The target is a SPOR domain-containing protein from a Hyphomicrobiales bacterium.

Target sequence: MASTIGAPLTITPPDAATPTVEASAAPPEAAQTTEIPEKMVDARTTATGGPAYSLRLASSLSESDARATLSQLQRQFPGALQNGSVTRDNLGSFGVFYRVKVGPLSREAAERVCSRLRSAGKKCIVTPG

Starting minibinder sequence: SELRREFEKLMRLVEKIEKSGSPEVRIVVRRAMNRLREMLRNGASPEEIIRYLRRAYDILKDLYIFNPDDSPASQ

Predicted starting complex, target first:
């Protein structure tokens, strides 16, 4: 078994192998309600905010399968998946994939929606961005 | 080393896919491994290889999760 990658290894599906994360619980800074006259405000008000999250609900080689999955999920969870879409991801030598994504969401909202989907037997991954 | 750690992490996933992944995902694994061999033969830097290993892991894990089983096991 020399030349190939060889190790016969079984990886259990990782449920939540996640590390992390004592996200610091500092209260968010309230939005600035100040309008700054004619001064530059790029450093303070153009914020894209904190990190946004999205859910990945499917990843398929077939666009029609991905669209059907999104439609089915939106019917089963009305309102929860309103920002859902199918994206075409060209992953180079790995191929082209069609992913069902929902976002942007706060981390807490993404985790909550993912938990609801998982309770109904659906797969769901929370990703930053 | 970081390279070794990322490689071993990917190989554990590859083994899982080879045993229980769908045929389509197994094909993607094969492409990923062939590309890695090509990068090594072409002298890619360790940083390039680490970046590739991380990307390959993320892609393959995602595909494996959403296409968990192609065997006539239980559909």
């Amino acid at each position: 078994m020399a030349s190939t990658i060889g190790a016969p290894l079984t990886i259990t599906p990782p449920d939540a192998a996640t590390p992390t994360v004592e996200a610091s619980a500092a209260p968010p800074e309230a939005a600035q309600t100040t309008e700054i006259p004619e001064k530059m405000v790029d450093a303070r008000t153009t914020a894209t905010g904190g990190p946004a999250y999205s859910l990945r609900l499917a990843s398929s080689l077939s666009e029609s399968d991905a669209r059907a999955t999104l439609s089915q999920l939106q019917r089963q969870f009305p309102g929860a998946l309103q920002n859902g879409s199918v994206t075409r991801d060209n992953l180079g030598s790995f191929g082209v994939f069609y992913r069902v994504k929902v976002g942007p969401l706060s981390r807490e909202a993404a985790e909550r929606v993912c938990s609801r989907l998982r309770s109904a037997g659906k797969k769901c991954i929370v990703t930053p961005g | 080393s970081e390279l070794r750690r990322e490689f071993e992490k990917l190989m554990r996933l590859v083994e899982k896919i080879e045993k229980s992944g769908s045929p389509e995902v197994r094909i993607v694994v094969r492409r990923a491994m062939n590309r890695l061999r090509e990068m090594l033969r072409n002298g890619a830097s360790p940083e390039e290889i680490i970046r590739y290993l991380r990307r390959a892991y993320d892609i393959l894990k995602d595909l494996y999760i959403f296409n968990p089983d192609d065997s006539p096991a239980s559909q």

All structures and effects on binding described here are computed predictions, not measurements.

## Mutant 1: L40I

Binding is modelled for the binder change L40I, which neither helps nor hurts appreciably. Position 40 lies in helix 2, and neither leucine nor isoleucine keeps a consistent contact with the target, although the binder shifts in its site. Exchanging similar hydrophobic side chains probably matters little here. The starting design remains the parent, the design on which the next mutant is built and against which it is compared.

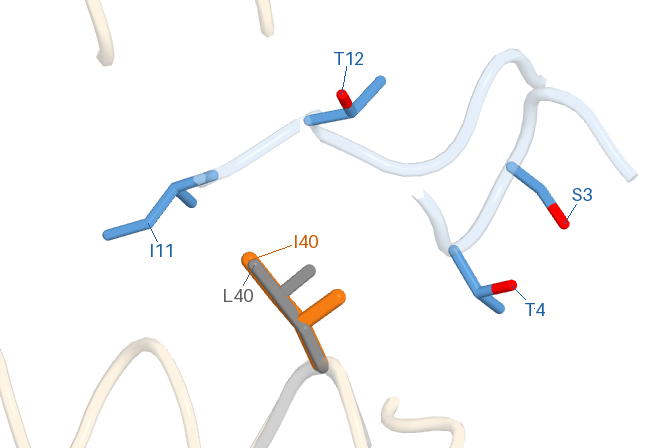
L40I near target S3, T4, I11 and T12, with the old binder overlaid on the new pose, the old side chain in gray, the new one in orange and target residues in blue. The close-ups each come from a single predicted structure, whose polar contacts are dashed; only those that persist from model to model count as bonds in the text.

## Mutant 2: F7Y and I65Y

The predicted effect of F7Y with I65Y on binding is strongly favorable. In helix 1, binder F7 only grazes target I5, and Y7 has no lasting contact. In helix 3, binder I65 rests against target I125. Y65 keeps that contact, reaches target K123 and hydrogen bonds to the backbone of target C124. As the binder repositions, its R31 also gains a hydrogen bond to the backbone of target F94.

Tyrosine offers both a broad ring for packing and a hydroxyl, so I65Y is the likelier source of the gain, though it is not tested alone. Both changes are carried forward.

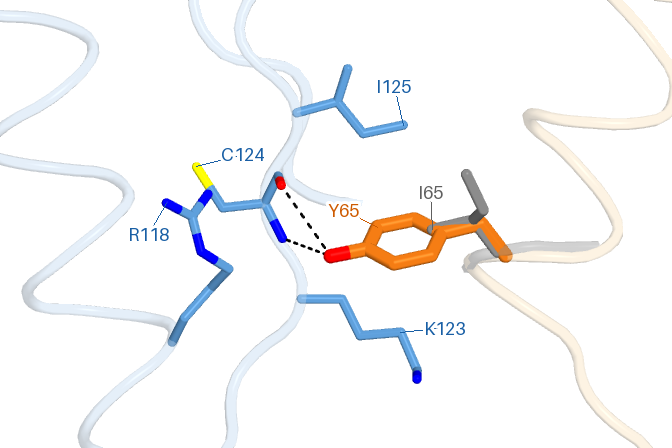
I65Y with target R118, K123, C124 and I125, the old binder overlaid on the new pose.

## Mutant 3: L36I

Against this target, L36I is computed to be unfavorable. Neither residue at this helix 2 position engages the target consistently, so the contacts do not explain the loss. Isoleucine branches close to the backbone and may fit the helix or the binder's own packing less well than leucine. The parent is kept.

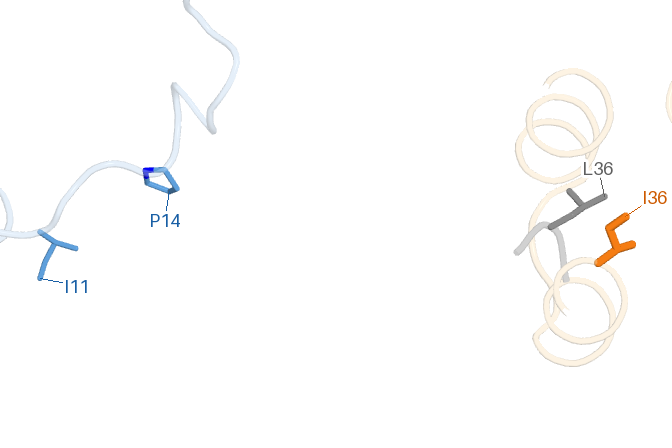
L36I with target I11 and P14.

## Mutant 4: A32L

A32L seems to diminish predicted affinity sharply. Binder A32, in helix 2, lies against target F94. Leucine still touches that ring, but the pose moves: binder E24 loses its contact with target L61, and binder R31 loses its hydrogen bond to the F94 backbone. The space beside the ring probably suits a methyl group, with a larger side chain displacing neighboring contacts. The change is dropped.

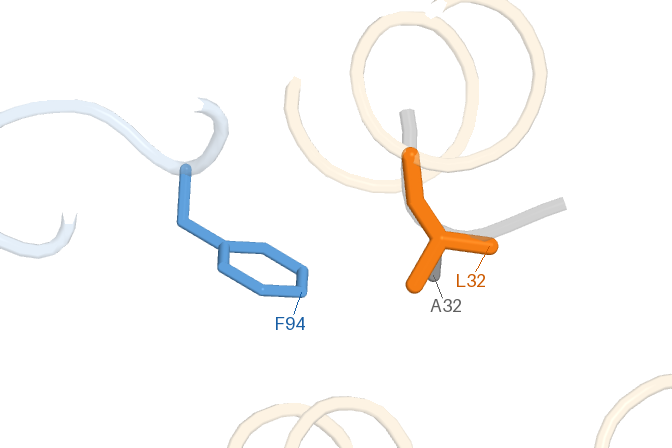
A32L beside target F94.

## Mutant 5: K16R and D62E

K16R with D62E is expected to strengthen the complex with the target. Position 16, in helix 1, makes no regular target contact before or after. In helix 3, binder D62 forms salt bridges with target R56 and R99 and a hydrogen bond to target S59. E62 retains all of these and also packs against R56 and S59.

The extra methylene plausibly lets the acid settle more closely into this basic patch, although a contribution from K16R cannot be excluded. Both changes enter the new parent.

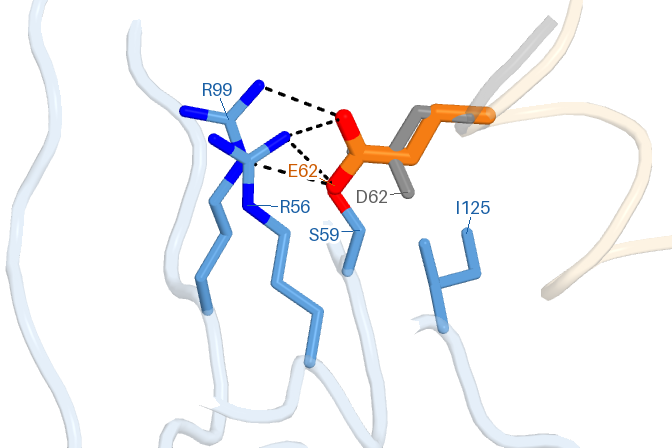
D62E with target R56, S59, R99 and I125.

## Mutant 6: A56S and K61P

Modelling A56S together with K61P indicates that the pair hurts binding severely. Both lie in helix 3. Binder S56 touches target F94 as alanine does, position 61 has no persistent target contact in either form, and binder L60 newly meets F94 in the shifted pose.

These contacts do not account for so large a loss. Proline lacks a backbone amide hydrogen and may distort the helix just before binder E62, while serine places a polar group beside a hydrophobic ring. Either could contribute, and neither is retained.

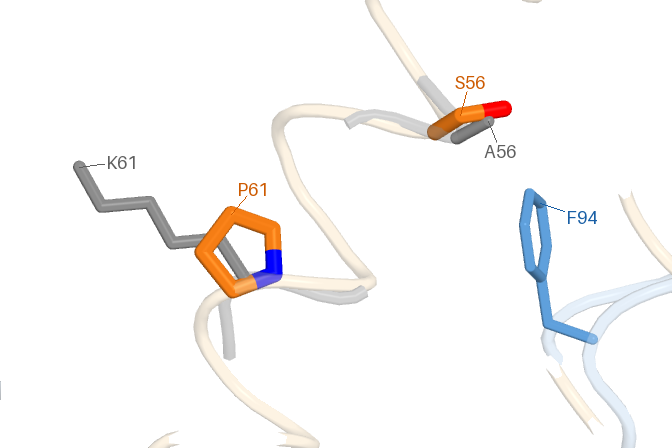
A56S and K61P with target F94, the old binder overlaid on the new pose.

## Mutant 7: R55T and E62D

For R55T with E62D, the computed effect on binding is strongly unfavorable. In the parent, binder R55 in helix 3 lies along target F94, a contact the shorter threonine does not maintain. Binder D62 preserves the salt bridges to target R56 and R99 and the packing against R56, but loses both the packing and the hydrogen bond with target S59.

This agrees with a preference for glutamate at position 62. However, aspartate does bond to S59 in the starting design, so length alone is not the explanation, and R55T may share responsibility. The parent is unchanged.

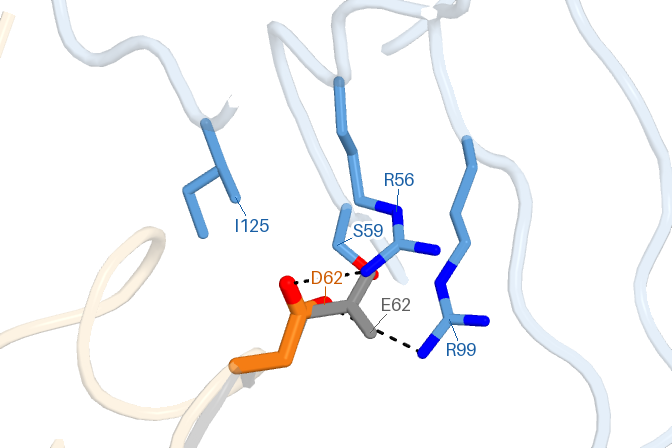
E62D with target R56, S59, R99 and I125, the old binder overlaid on the new pose.

## Mutant 8: K9R

K9R has essentially no predicted effect on binding to the target. This helix 1 change conserves the positive charge, and neither side chain holds a target contact. Binder L40 comes to touch target I11 as the pose adjusts, without evident benefit. The parent keeps K9.

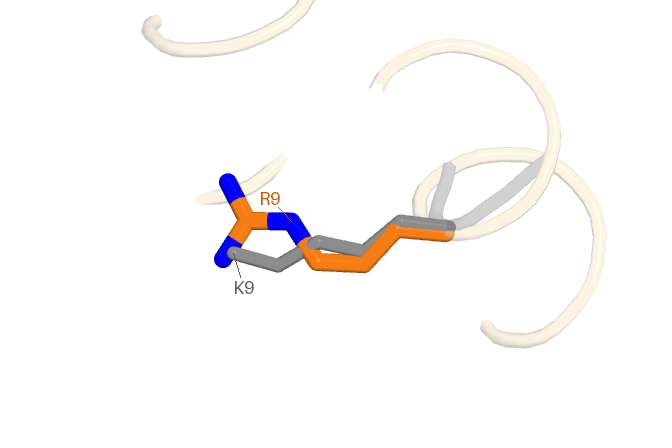
K9R, with the old binder overlaid on the new pose and no target residue near enough to draw.

## Mutant 9: E24Y and R55L

E24Y with R55L appears to lower the modelled affinity. Binder Y24, in helix 2, touches target L61 as glutamate does, and binder L55 takes over the arginine's contact with target F94. Elsewhere, binder L63 loses its packing against target S59.

Making these side chains more hydrophobic thus brings them no new partners. The loss may reflect the altered seating of helix 3, but it cannot be assigned to either change. Both are discarded.

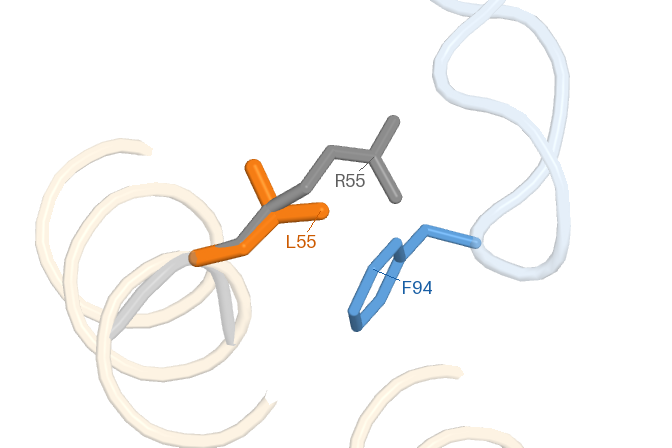
R55L beside target F94, the old binder overlaid on the new pose.

## Mutant 10: R31M and R35T

R31M with R35T is expected to weaken the complex. Both positions lie in helix 2, facing the target segment from S93 to G95. In this parent, binder R31 brushes target S93, F94 and G95, whereas methionine brushes only S93. Binder R35 packs against S93, which threonine scarcely reaches. Binder P68 also loses its contact with target K123.

The long arginines probably help cover this edge of the site, though their individual roles are unresolved. The parent retains both.

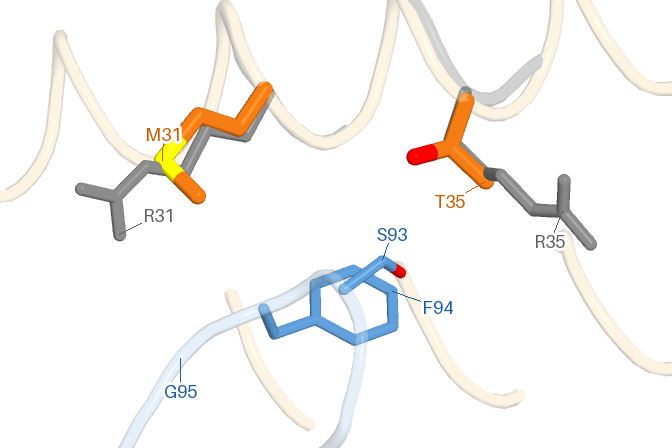
R31M and R35T with target S93, F94 and G95.

## Mutant 11: V28A and A56E

Binding is computed for V28A with A56E, and it suffers greatly. Binder V28, in helix 2, packs against target F94 and F97, while alanine touches target L61 instead. Binder E56 gives up the alanine's contact with F94 and only skims target L91 and S93. Binder Y52 and R55 also leave F94, and binder E62 no longer packs against target R56.

New contacts, from binder L63 to target S60 and from the binder Y65 backbone to target K123, do not compensate. Removing hydrophobic bulk on one side of F94 and adding a charge on the other probably dismantles the pocket around the ring. Neither change is kept.

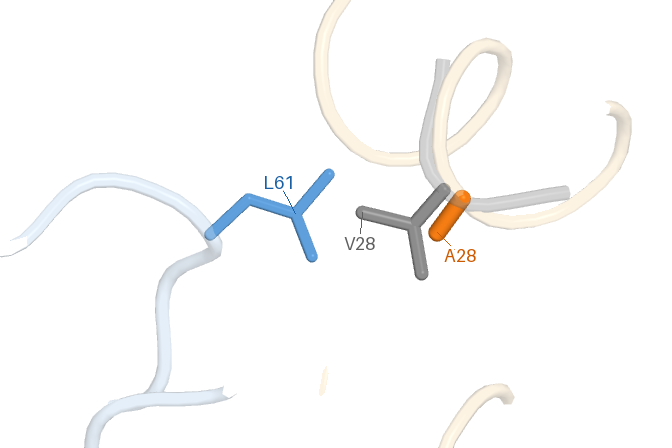
V28A with target L61, the old binder overlaid on the new pose.

## Mutant 12: A56F and P68E

The effect predicted for A56F with P68E is highly unfavorable. Binder F56 still contacts target F94, but E68, in the loop after helix 3, loses the proline's packing against target K123. Binder L63 parts from target S59, while the binder Y65 backbone gains a hydrogen bond to K123.

Phenylalanine may crowd F94, and replacing proline may loosen the loop. Serine, glutamate and phenylalanine at position 56 all accompany large losses, suggesting a need for a small nonpolar residue, although each comes with a second change. The parent stands.

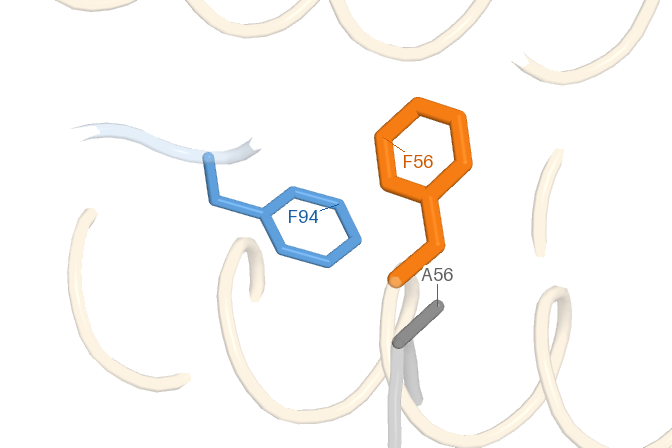
A56F beside target F94.

## Mutant 13: A32S and F66Y

Toward the target, A32S with F66Y is modelled as strongly unfavorable. Binder S32 makes only marginal contact with target F94. Binder F66, at the end of helix 3, nestles among target R56, L57, A58, S59, K123 and I125. Tyrosine keeps the packing with A58, K123 and I125 only, and forms a main-chain hydrogen bond with S59.

The rearrangement spreads. Binder E24 leaves target L61, binder L63 trades target S59 for L61, and binder Y65 loses its hydrogen bond to target C124. Binder E62 gains contact with target F97, but binder D69 approaches the like-charged target D65. Both sites may accommodate an added hydroxyl poorly, though the pairing leaves their shares unknown. Neither change is adopted.

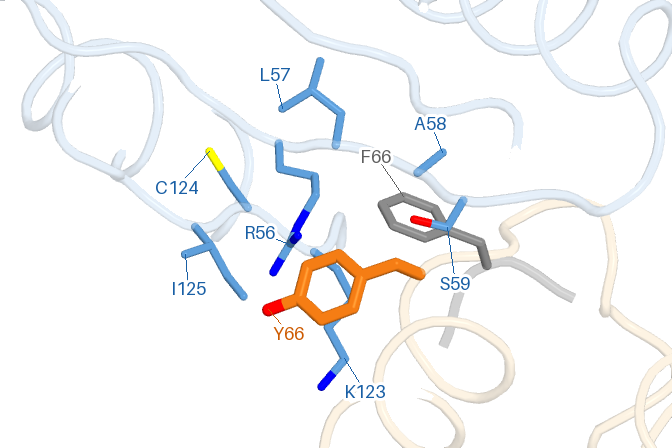
F66Y with target R56, L57, A58, S59, K123, C124 and I125, the old binder overlaid on the new pose.

## Mutant 14: E24Q

E24Q seems to enhance predicted affinity. Binder E24 simply rests against target L61. Glutamine keeps this contact and adds hydrogen bonds to target S60 and the L61 backbone. In the adjusted pose, binder R31 packs against target F94, while binder P68 leaves target K123.

Glutamine is about the size of glutamate, but its amide can donate hydrogen bonds as well as accept them, which probably suits the polar groups where this target strand turns into a loop. As the only change, E24Q accounts for the gain, and it is carried forward.

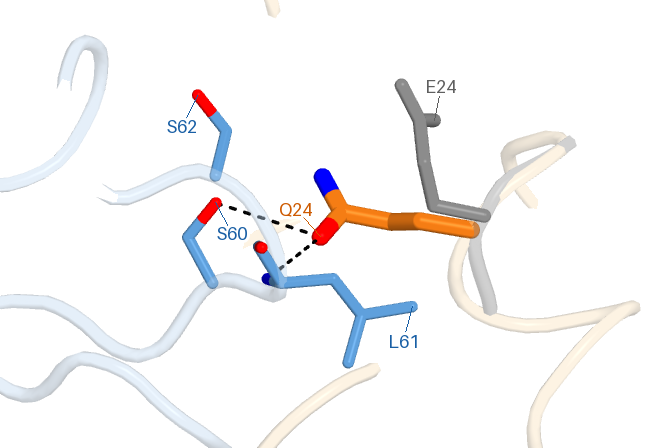
E24Q with target S60, L61 and S62, the old binder overlaid on the new pose.

## Mutant 15: E62Q and Y65F

When E62Q and Y65F are modelled together, binding falls steeply. Binder Q62 hydrogen bonds to target R56 and R99 and packs against target R56 and I125, but the salt bridges and the contacts with target S59 disappear. Binder F65 keeps its packing against target K123 and I125 and its backbone hydrogen bond to K123, but loses the bond to the target C124 backbone.

Binder Q24, R31 and I59 also lose interactions with target S60, F94 and F97, respectively. Since both changes largely preserve shape, the loss suggests that the negative charge, the tyrosine hydroxyl or both are important. The parent is retained.

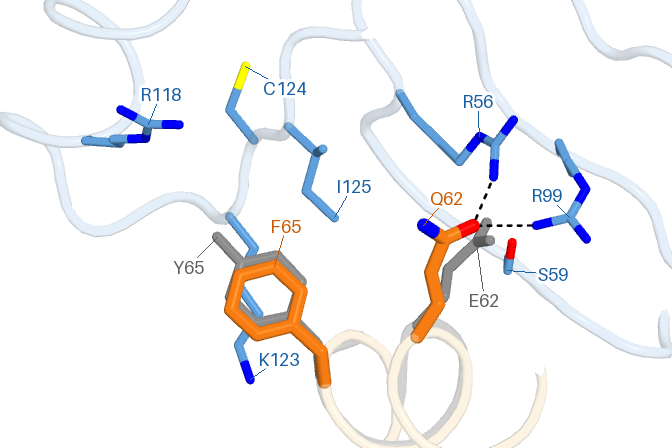
E62Q and Y65F with target R56, S59, R99, R118, K123, C124 and I125.

## Mutant 16: K19R

K19R is expected to leave the strength of the complex about the same. Neither lysine nor arginine at this helix 1 position makes a sustained target contact, and the charge is conserved, which fits a neutral result. The change is not carried forward.

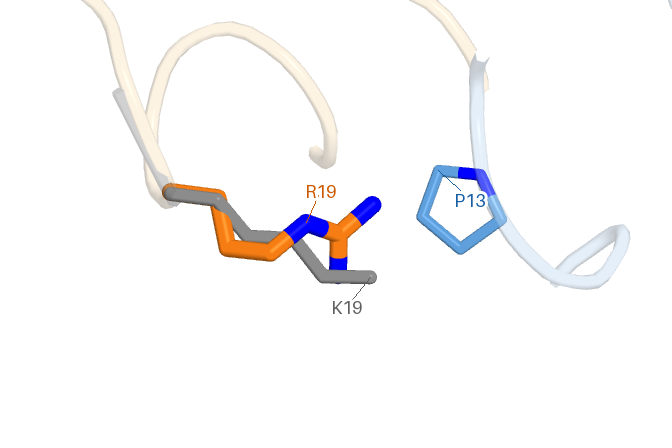
K19R near target P13, the old binder overlaid on the new pose.

## Final design

The best design overall is mutant 14, which carries F7Y, K16R, E24Q, D62E and I65Y. It is predicted to bind far better than the starting design, and its interface is modelled with confidence.

Final sequence: SELRREYEKLMRLVERIEKSGSPQVRIVVRRAMNRLREMLRNGASPEEIIRYLRRAYDILKELYYFNPDDSPASQ

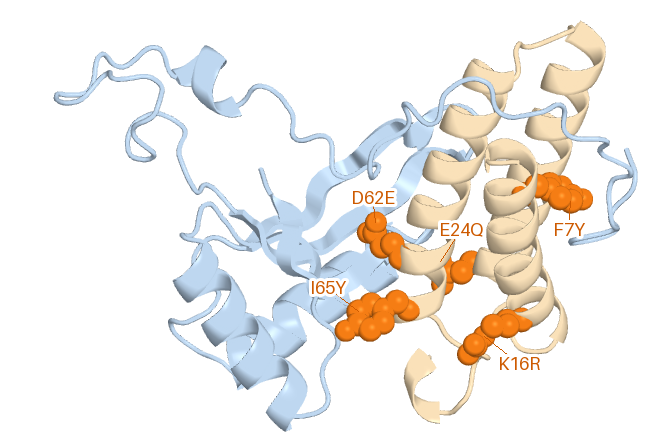
The whole final complex, with the target in pale blue, the binder in pale orange and the side chains that differ from the start as orange spheres.

## What the predictions favor

The predictions favor a close-fitting pocket for target F94, built from helices 2 and 3. Binder V28 and I59 supply medium-sized hydrophobic side chains that also reach target F97, as does binder L63. Binder Y52, R31 and R55 flank F94, and binder R35 covers target S93. Positions 32 and 56 do best as alanine, with the most direct evidence at 32.

Further along helix 3, the favored residue at 62 is glutamate, which pairs with target R56 and R99 and bonds to target S59. Tyrosine at 65 combines packing against target K123 and I125 with a hydrogen bond to the target C124 backbone. Phenylalanine at 66 spans the adjacent surface, and binder N67 bonds to the S59 backbone. On helix 2, a neutral amide at 24 suits target S60 and L61.

The predictions argue against bulk or polarity at 32 and 56, a smaller residue at 28, shortening or neutralizing E62, removing the hydroxyl at 65 or adding one at 66. They also disfavor proline within helix 3, replacing the interface arginines, and isoleucine at 36. Apart from A32L and L36I, these cautions rest on paired changes and are less certain individually. Conservative changes at 9, 19 and 40 offer no predicted gain.